The target is a DUF6879 domain-containing protein from Actinomycetes, and the binder is a 63-residue minibinder. Every structure and every binding outcome described here is a computer prediction; none has been measured in the laboratory.

Target sequence: MQQSKPRSTTFAELLAAAQHSAVHLEMRDGYAVGDEADEFAHFQRTGHVDLDPTARWWPAWLGLVREAVGRGVVMRRARIVSEPVTDYIRWEHASTLLNIQAGEQVRWLPRRKAFDLALPGTDFWLLDSRLVQFHNWTGDGDWHPIEPKTWTEDAAVVKLCADAFEQVWDRATPHDQYTV

Starting binder sequence: MYTDEEIEQLAERVREMETRLVQEFGTPPTARQAGSSPDPEMAETARERLAAHRLLERARAER

Folding the sequences together gives this model.
């Protein structure tokens, strides 16, 4: 396993180096909303989300996506969720149009339909089927206080994540066909 | 209390810090524990973003 001491590589750098594929598996029913609490509360009251691609962090994320997809990188996002879904997942679902408009493919899988899959322990990005960046969360869905991310090129870990992602993807429902 | 220009300047600072966090992690800066990164510079950025965002919310709510 490669040592990570020399310099922490950013996700933006990893994606810029990707040539073929960047896939993301998300497996939590909620992440800490923290600074977005007012926006989330507004959604809970009204059922509406403001789809403004120029607001907050959206320009940064959508810019990364458009650049990678423009180079021919296939970006796929799979979300495993528990049904009935939480308000948090409804909120994420309502916002997902922006991801798709930038070029991501997004699918959803109920957790009960993943009962027989060997899944990694936490969310991850897998780039070019070669490098995995895990996202480490606290129980409350915040970034882990010491090691919010871990990356590796270990072949066994990469294979676990690649197999898991493709099995989830093959079962999952495309965003425009998944009702919350 | 805050002028429109001061609110806009604060909002721009928040966006800049959120950009750095998204680029670092590939996920939105939604964590309440934004100062939890083992990288001191990123931990400081996350803390500053949280404080600035809280202030921005208060300033807009008083309008």
């Amino acid at each position: 396993m490669q040592q990570s001491k020399p310099r922490s590589t950013t996700f933006a750098e990893l994606l810029a180096a990707a040539q073929h594929s960047a896939v993301h598996l998300e497996m939590r029913d909620g992440y800490a909303v923290g600074d977005e609490a007012d926006e989330f509360a507004h959604f809970q009251r009204t059922g509406h989300v403001d789809l403004d691609p120029t607001a907050r962090w959206w320009p940064a994320w959508l810019g990364l996506v458009r650049e990678a997809v423009g180079r021919g990188v296939v970006m796929r996002r799979a979300r495993i969720v528990s049904e009935p879904v939480t308000d948090y997942i409804r909120w994420e679902h309502a916002s997902t149009l922006l991801n798709i408009q930038a070029g991501e493919q997004v699918r959803w899988l109920p957790r009960r339909k993943a009962f027989d899959l060997a899944l990694p322990g936490t969310d991850f990005w897998l780039l070019d089927s070669r490098l995995v960046q895990f996202h480490n969360w606290t129980g409350d869905g915040d970034w882990h206080p010491i090691e919010p991310k871990t990356w590796t090129e270990d072949a066994a870990v990469v294979k676990l994540c690649a197999d898991a992602f493709e099995q989830v993807w093959d079962r999952a429902t495309p965003h425009d066909q998944y009702t919350v | 209390m805050y002028t429109d220009e001061e609110i806009e300047q604060l909002a721009e600072r928040v966006r800049e810090m959120e950009t750095r966090l998204v680029q670092e992690f590939g996920t939105p800066p939604t964590a309440r524990q934004a100062g939890s990164s083992p990288d001191p510079e990123m931990a400081e950025t996350a803390r500053e973003r949280l404080a600035a965002h809280r202030l921005l919310e208060r300033a807009r709510a008083e309008r």

How does the starting design sit on the target? Its first helix lies along a tryptophan-rich surface. There the binder's Val22 rests against the target's Trp57, Ala60 and Trp61, while Glu18 uses its side chain to hydrogen-bond to the backbone of Trp57. Further along, Gln23 and Glu24 pair backbone to backbone with the target's Phe11, and Glu24 also forms a salt bridge with Lys149. Phe25 lies against Trp143, Pro148 and Lys149. After a short loop, Pro28 and Pro29 meet Trp57, and the side chain of Thr30 hydrogen-bonds to the backbone of Ala32. The third helix has little contact of its own. This design is the first baseline, and each trial is compared with the baseline of the moment, which changes only when a variant is predicted to beat it.

Characterise the binding outcome of Thr30Leu + Arg49Tyr. Predicted binding is impaired, so the starting design remains the baseline. In the baseline, Thr30, at the start of the binder's second helix, hydrogen-bonds through its side chain to the backbone of the target's Ala32. Arg49, on the third helix, has no lasting contact with the target. The model finds no reliable placement for the variant, so its new contacts cannot be read. Leucine's side chain cannot form a hydrogen bond, which may explain part of the loss, but the two substitutions are not separated.

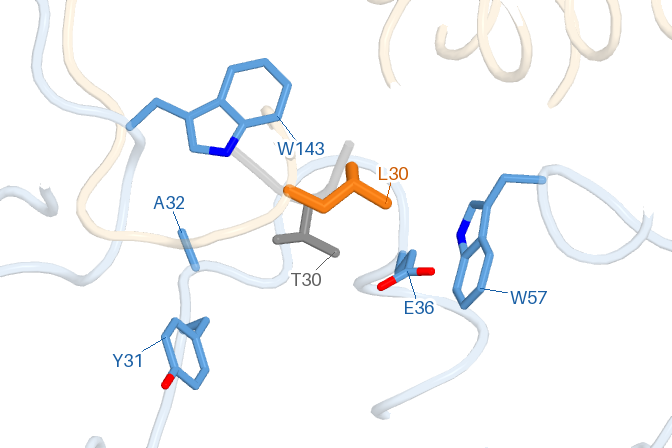
Thr30Leu laid onto the earlier design's pose, with the old side chain in gray, the new one in orange and the target's Tyr31, Ala32, Glu36, Trp57 and Trp143 in blue. These views use one predicted model apiece and draw its polar contacts as dashes; some don't hold up in repeat predictions, and the text doesn't count them.

Does the Glu24Lys + Glu57Val variant outperform the baseline at binding? No, it is predicted to underperform, and the baseline stays. Glu24, on the binder's first helix, forms a salt bridge with the target's Lys149 as well as backbone hydrogen bonds. Glu57, on the third helix, lies near the target's Asp38, a pairing of two negative charges. The variant's pose is too uncertain to interpret. Lysine at position 24 would bring a positive charge towards Lys149, so repulsion is a plausible cause, though the pair was tested only together.

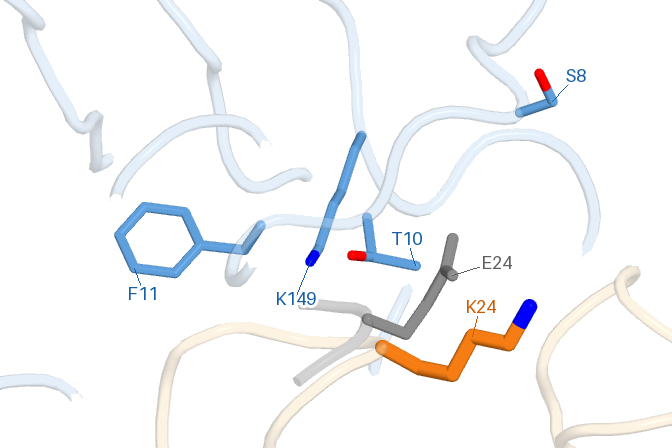
Glu24Lys on the binder's first helix, shown with the target's Ser8, Thr10, Phe11 and Lys149.

Assess whether the Glu18Arg + Arg49Glu variant is likely to gain or lose affinity for the target. It is predicted to lose affinity, and the baseline is unchanged. Glu18 rests against the target's Trp57 and hydrogen-bonds to its backbone, while Arg49 makes no lasting contact. No trustworthy pose emerges for the variant. Arginine reverses the charge at position 18, close to the target's own Arg56, which may be unfavorable. The trial cannot say how much Arg49Glu contributes.

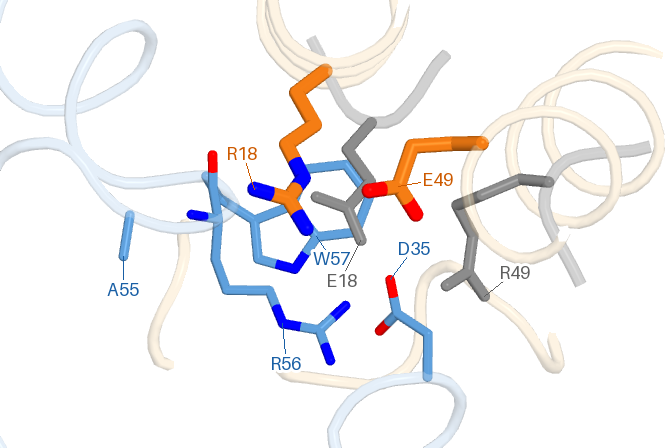
Glu18Arg and Arg49Glu, shown with the target's Asp35, Ala55, Arg56 and Trp57.

Characterise the binding outcome of Thr30Asp. Binding is predicted to improve greatly, and this variant becomes the baseline. Thr30's hydrogen bond to the backbone of Ala32 disappears, and Asp30 instead lies against the target's Trp143. The whole pose shifts. The binder's Leu21 now meets Trp57, and Thr27 reaches Trp61 and hydrogen-bonds to Arg77. In exchange, Glu24 gives up its salt bridge with Lys149, and Phe25 loses a backbone hydrogen bond to Gln133. The gain probably reflects the rearranged interface as a whole rather than the one new contact at position 30.

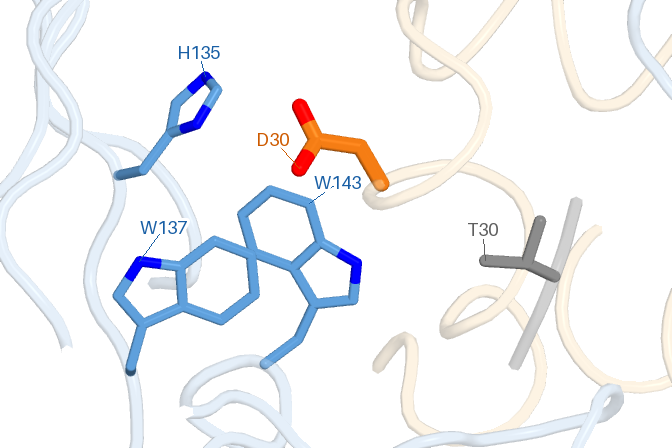
Thr30Asp, with the old binder laid onto the new pose, beside the target's His135, Trp137 and Trp143.

Does the Pro28Glu + Ser36Glu variant outperform the baseline at binding? No, it is predicted to do far worse, and the Thr30Asp design stays as the baseline. In that design, Pro28 sits among the target's Trp57, Trp58 and Trp61. Ser36, at the other end of the second helix, touches Asp142 and hydrogen-bonds through its side chain to the backbone of Trp143. The variant has no dependable pose. Two new negative charges, one facing tryptophans and one facing Asp142, are a likely problem, but their shares are unknown.

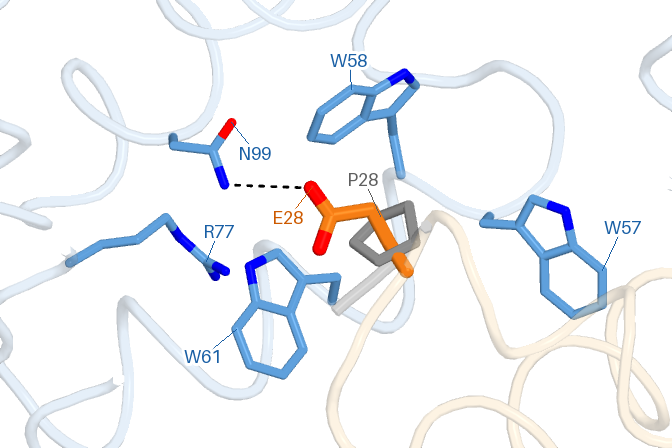
Pro28Glu at the start of the binder's second helix, shown with the target's Trp57, Trp58, Trp61, Arg77 and Asn99.

Assess whether the Glu24Met + Ser36Glu variant is likely to gain or lose affinity for the target. A large loss is predicted, and the baseline holds. Glu24 now touches the target only through its backbone pairing with Phe11, while Ser36 keeps its contacts with Asp142 and Trp143. The variant's contacts cannot be read with confidence. Ser36Glu again brings a negative charge towards Asp142, which may be the cause, but no trial tests it alone, and Glu24Met could also contribute.

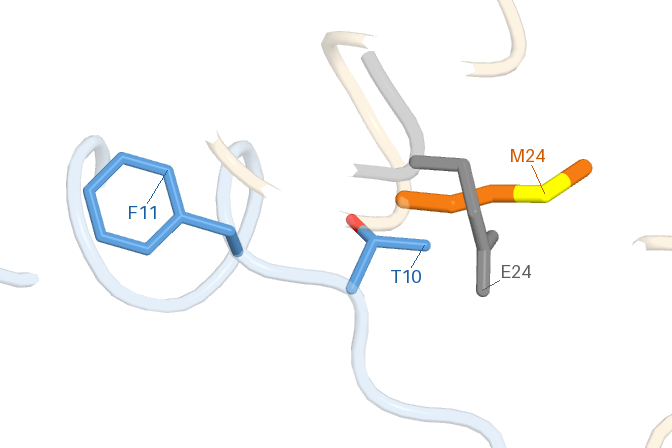
Glu24Met on the binder's first helix, shown with the target's Thr10 and Phe11.

Characterise the binding outcome of Pro28Met + Asp30Asn. Binding is predicted to be severely impaired, so the baseline does not move. Pro28 fills a space among Trp57, Trp58 and Trp61, and Asp30 lies against Trp143. The model cannot place the variant reliably. Asparagine is close to aspartate in size but carries no charge, so the missing negative charge may matter. Methionine's longer, more flexible side chain is an equally open suspect.

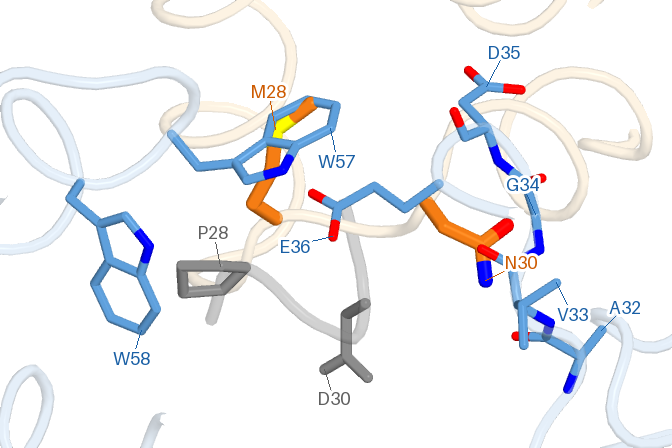
Pro28Met and Asp30Asn laid onto the earlier design's pose, near the target's Ala32, Val33, Gly34, Asp35, Glu36, Trp57 and Trp58.

Does the Arg32Asn variant outperform the baseline at binding? No, it is predicted to underperform by a wide margin, and the baseline is kept. Arg32, on the second helix, is among the binder's busiest residues. It lies against the target's Val33, Glu36, Trp57 and Trp91, forms salt bridges with Glu36 and Glu92, hydrogen-bonds to Tyr88 and pairs backbone to backbone with Asp35. The variant yields no dependable pose. Because this substitution stands alone, the loss belongs to it, and asparagine is probably too small to cover the same surface.

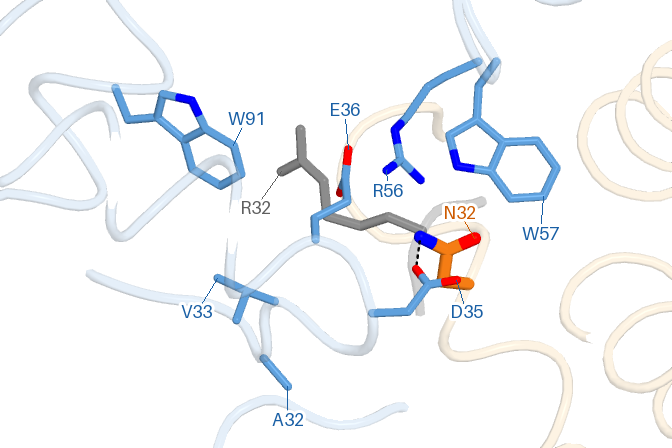
Arg32Asn on the binder's second helix, shown with the target's Ala32, Val33, Asp35, Glu36, Arg56, Trp57 and Trp91.

Assess whether the His53Tyr variant is likely to gain or lose affinity for the target. Probably neither; predicted affinity is about the same, and the baseline is not replaced. His53, on the third helix, hydrogen-bonds to the target's Glu39 and Arg56 and rests against Arg56. Tyr53 gives up Glu39 but keeps both contacts with Arg56. Elsewhere, Asp30 picks up a contact with Trp137. Tyrosine, also an aromatic side chain able to hydrogen-bond, seems a fair substitute here.

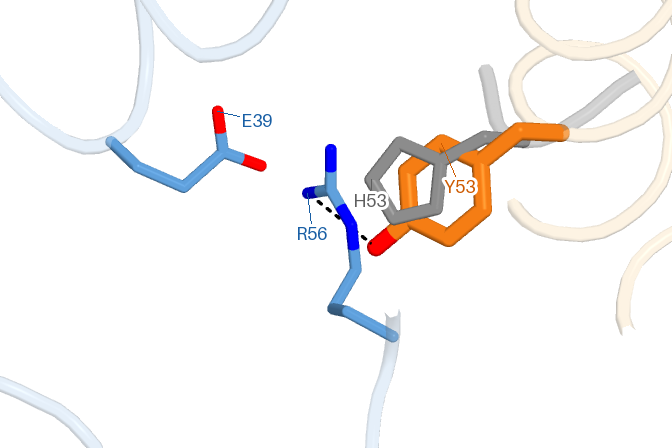
His53Tyr on the binder's third helix, shown with the target's Glu39 and Arg56.

Characterise the binding outcome of Gln23Glu + His53Tyr. Improved binding is predicted, and the double variant becomes the baseline. At position 23, on the first helix, glutamate keeps every contact that glutamine had: backbone pairing with Phe11 and Ala12, and packing against Ala12. Tyr53 behaves as it did alone, and Thr27 loses its hydrogen bond to Arg77. Since His53Tyr by itself changes little, the gain seems to depend on Gln23Glu, alone or in combination. The contacts do not show why.

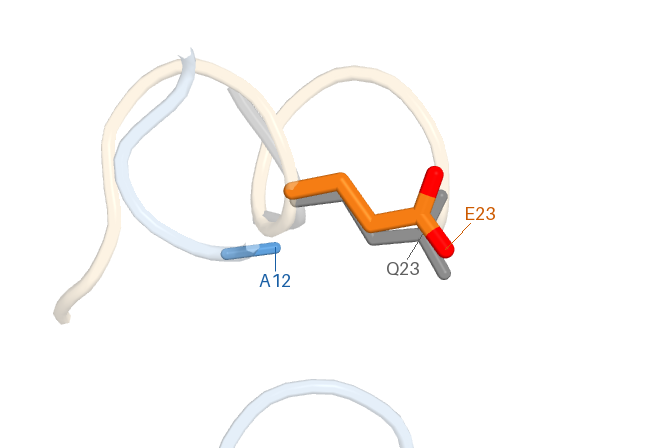
Gln23Glu on the binder's first helix, shown with the target's Ala12.

Does the Ala59Leu variant outperform the baseline at binding? No, it is predicted to underperform, and the baseline stays. Position 59, late in the third helix, has no lasting contact with the target, whether it holds alanine or leucine. The contacts therefore offer no explanation. The bulkier side chain might disturb the binder itself, but nothing here confirms that.

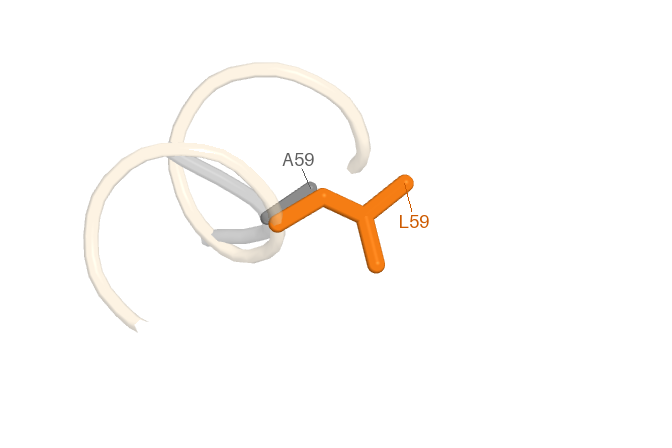
Ala59Leu on the binder's third helix, with no target residue close enough to be drawn.

Assess whether the Pro29Arg + Arg32Phe variant is likely to gain or lose affinity for the target. It is predicted to gain affinity, and it becomes the baseline. Pro29 has only slight contact with Tyr88 and Glu92. Arg29 lies against Glu26, Tyr31 and Tyr88 and forms salt bridges with Glu26 and Glu92, despite having the target's Arg77 and Arg79 nearby. Phe32 loses Arg32's salt bridges and its hydrogen bond to Tyr88, but still covers Val33, Glu36, Trp57 and Trp91 and keeps the backbone pairing with Asp35. Positive charge has in effect moved from position 32 to 29, leaving an aromatic ring among tryptophans, which is a plausible reason for the gain. Neither substitution is tested alone.

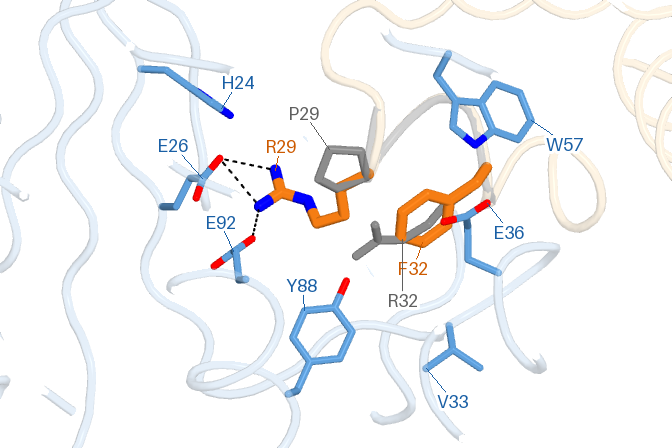
Pro29Arg and Arg32Phe, shown with the target's His24, Glu26, Val33, Glu36, Trp57, Tyr88 and Glu92.

Characterise the binding outcome of Asp30Pro. Binding is predicted to be severely impaired, and the baseline is retained. Asp30 rests against the target's Trp137 and Trp143 and makes a backbone hydrogen bond to Trp143. Pro30 keeps only Trp137. The pose shifts: Arg29 gains a salt bridge with Glu36 but leaves Glu26, and Thr27 loses Arg77. The lost hold on Trp143, together with the missing negative charge, probably outweighs the new contacts.

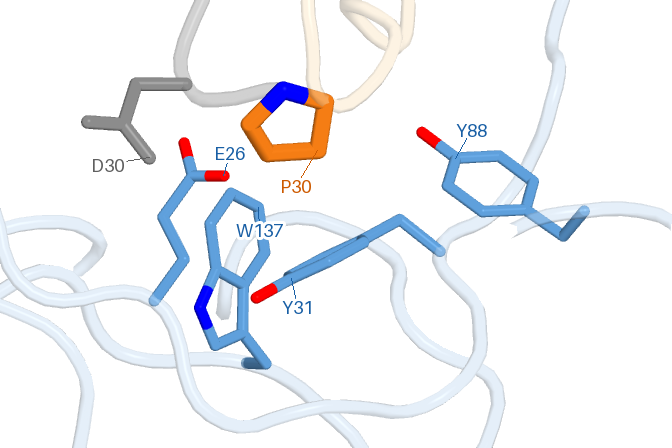
Asp30Pro, with the old binder laid onto the new pose, beside the target's Glu26, Tyr31, Tyr88 and Trp137.

Does the Glu23Pro + Phe25Lys variant outperform the baseline at binding? No, it is predicted to fall far short, and the baseline stands. Glu23 pairs through its backbone with the target's Phe11 and Ala12, and Phe25 lies against Trp143. No reliable pose is found for the variant. Proline tends to disrupt a helix, which could upset the pairing at position 23. Lysine also replaces an aromatic side chain facing a tryptophan, so the blame cannot be assigned.

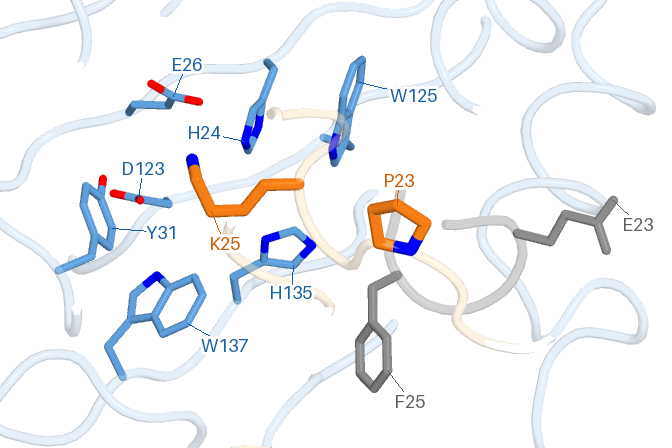
Glu23Pro and Phe25Lys laid onto the earlier design's pose, near the target's His24, Glu26, Tyr31, Asp123, Trp125, His135 and Trp137.

Assess whether the Ala31Tyr + Phe32Ile variant is likely to gain or lose affinity for the target. A large loss is predicted, and the baseline is unchanged. Ala31 is a small residue against the target's Trp57, and Phe32 spans Val33, Glu36, Trp57 and Trp91. The variant's placement is too uncertain to read. Tyrosine may be too bulky for alanine's place, though the loss of Phe32's aromatic ring could matter as much.

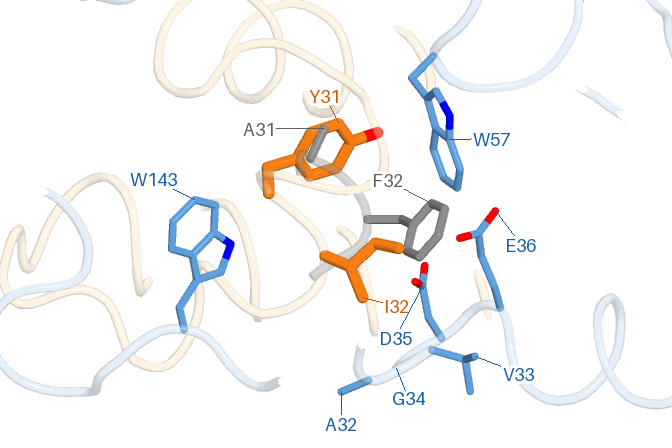
Ala31Tyr and Phe32Ile, shown with the target's Ala32, Val33, Gly34, Asp35, Glu36, Trp57 and Trp143.

Which design finishes best? It is the Pro29Arg + Arg32Phe variant, which also carries Thr30Asp, Gln23Glu and His53Tyr, and it is predicted to bind far better than the starting design.

Final binder sequence: MYTDEEIEQLAERVREMETRLVEEFGTPRDAFQAGSSPDPEMAETARERLAAYRLLERARAER

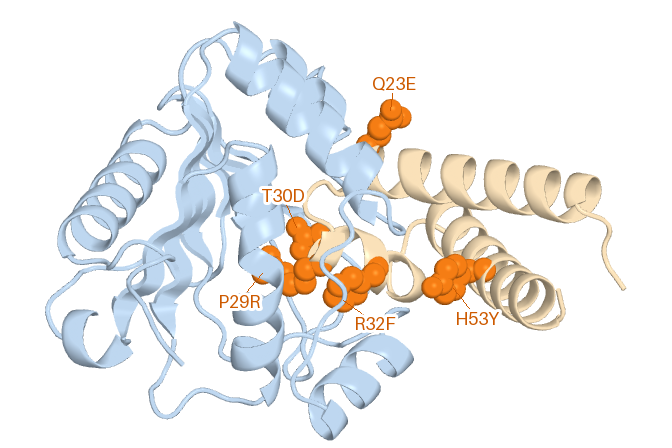
The whole final complex, with the target in pale blue, the binder in pale orange and the side chains that differ from the start as orange spheres.

What does this target want from a binder? The predictions favor a first helix that lays Leu21 and Val22 against the target's Trp57, Ala60 and Trp61, pairs its backbone with Phe11 and Ala12 around positions 23 and 24, and sets an aromatic residue at 25 against Trp143. Glutamate is favored at 23, for reasons the contacts leave open.

The start of the second helix carries much of the rest. Position 30 has the clearest preference: aspartate is predicted to beat threonine by a wide margin, and proline loses that gain. Leucine and asparagine also fared badly there, though each came with another substitution. Position 32 needs a side chain large enough to cover Val33, Glu36, Trp57 and Trp91. Asparagine alone fails, while phenylalanine succeeds alongside Arg29, whose positive charge suits Glu26 and Glu92. Compact proline at 28 and alanine at 31 look worth keeping against the tryptophans, on evidence from paired substitutions only.

What is best avoided? The predictions count against reversing the charge at 18 or 24, and against adding negative charge at 36, near Asp142, although none of these was tested alone. On the third helix, position 53 tolerates histidine or tyrosine beside Arg56, and leucine at 59 is a reminder that a residue without target contacts can still carry a predicted cost.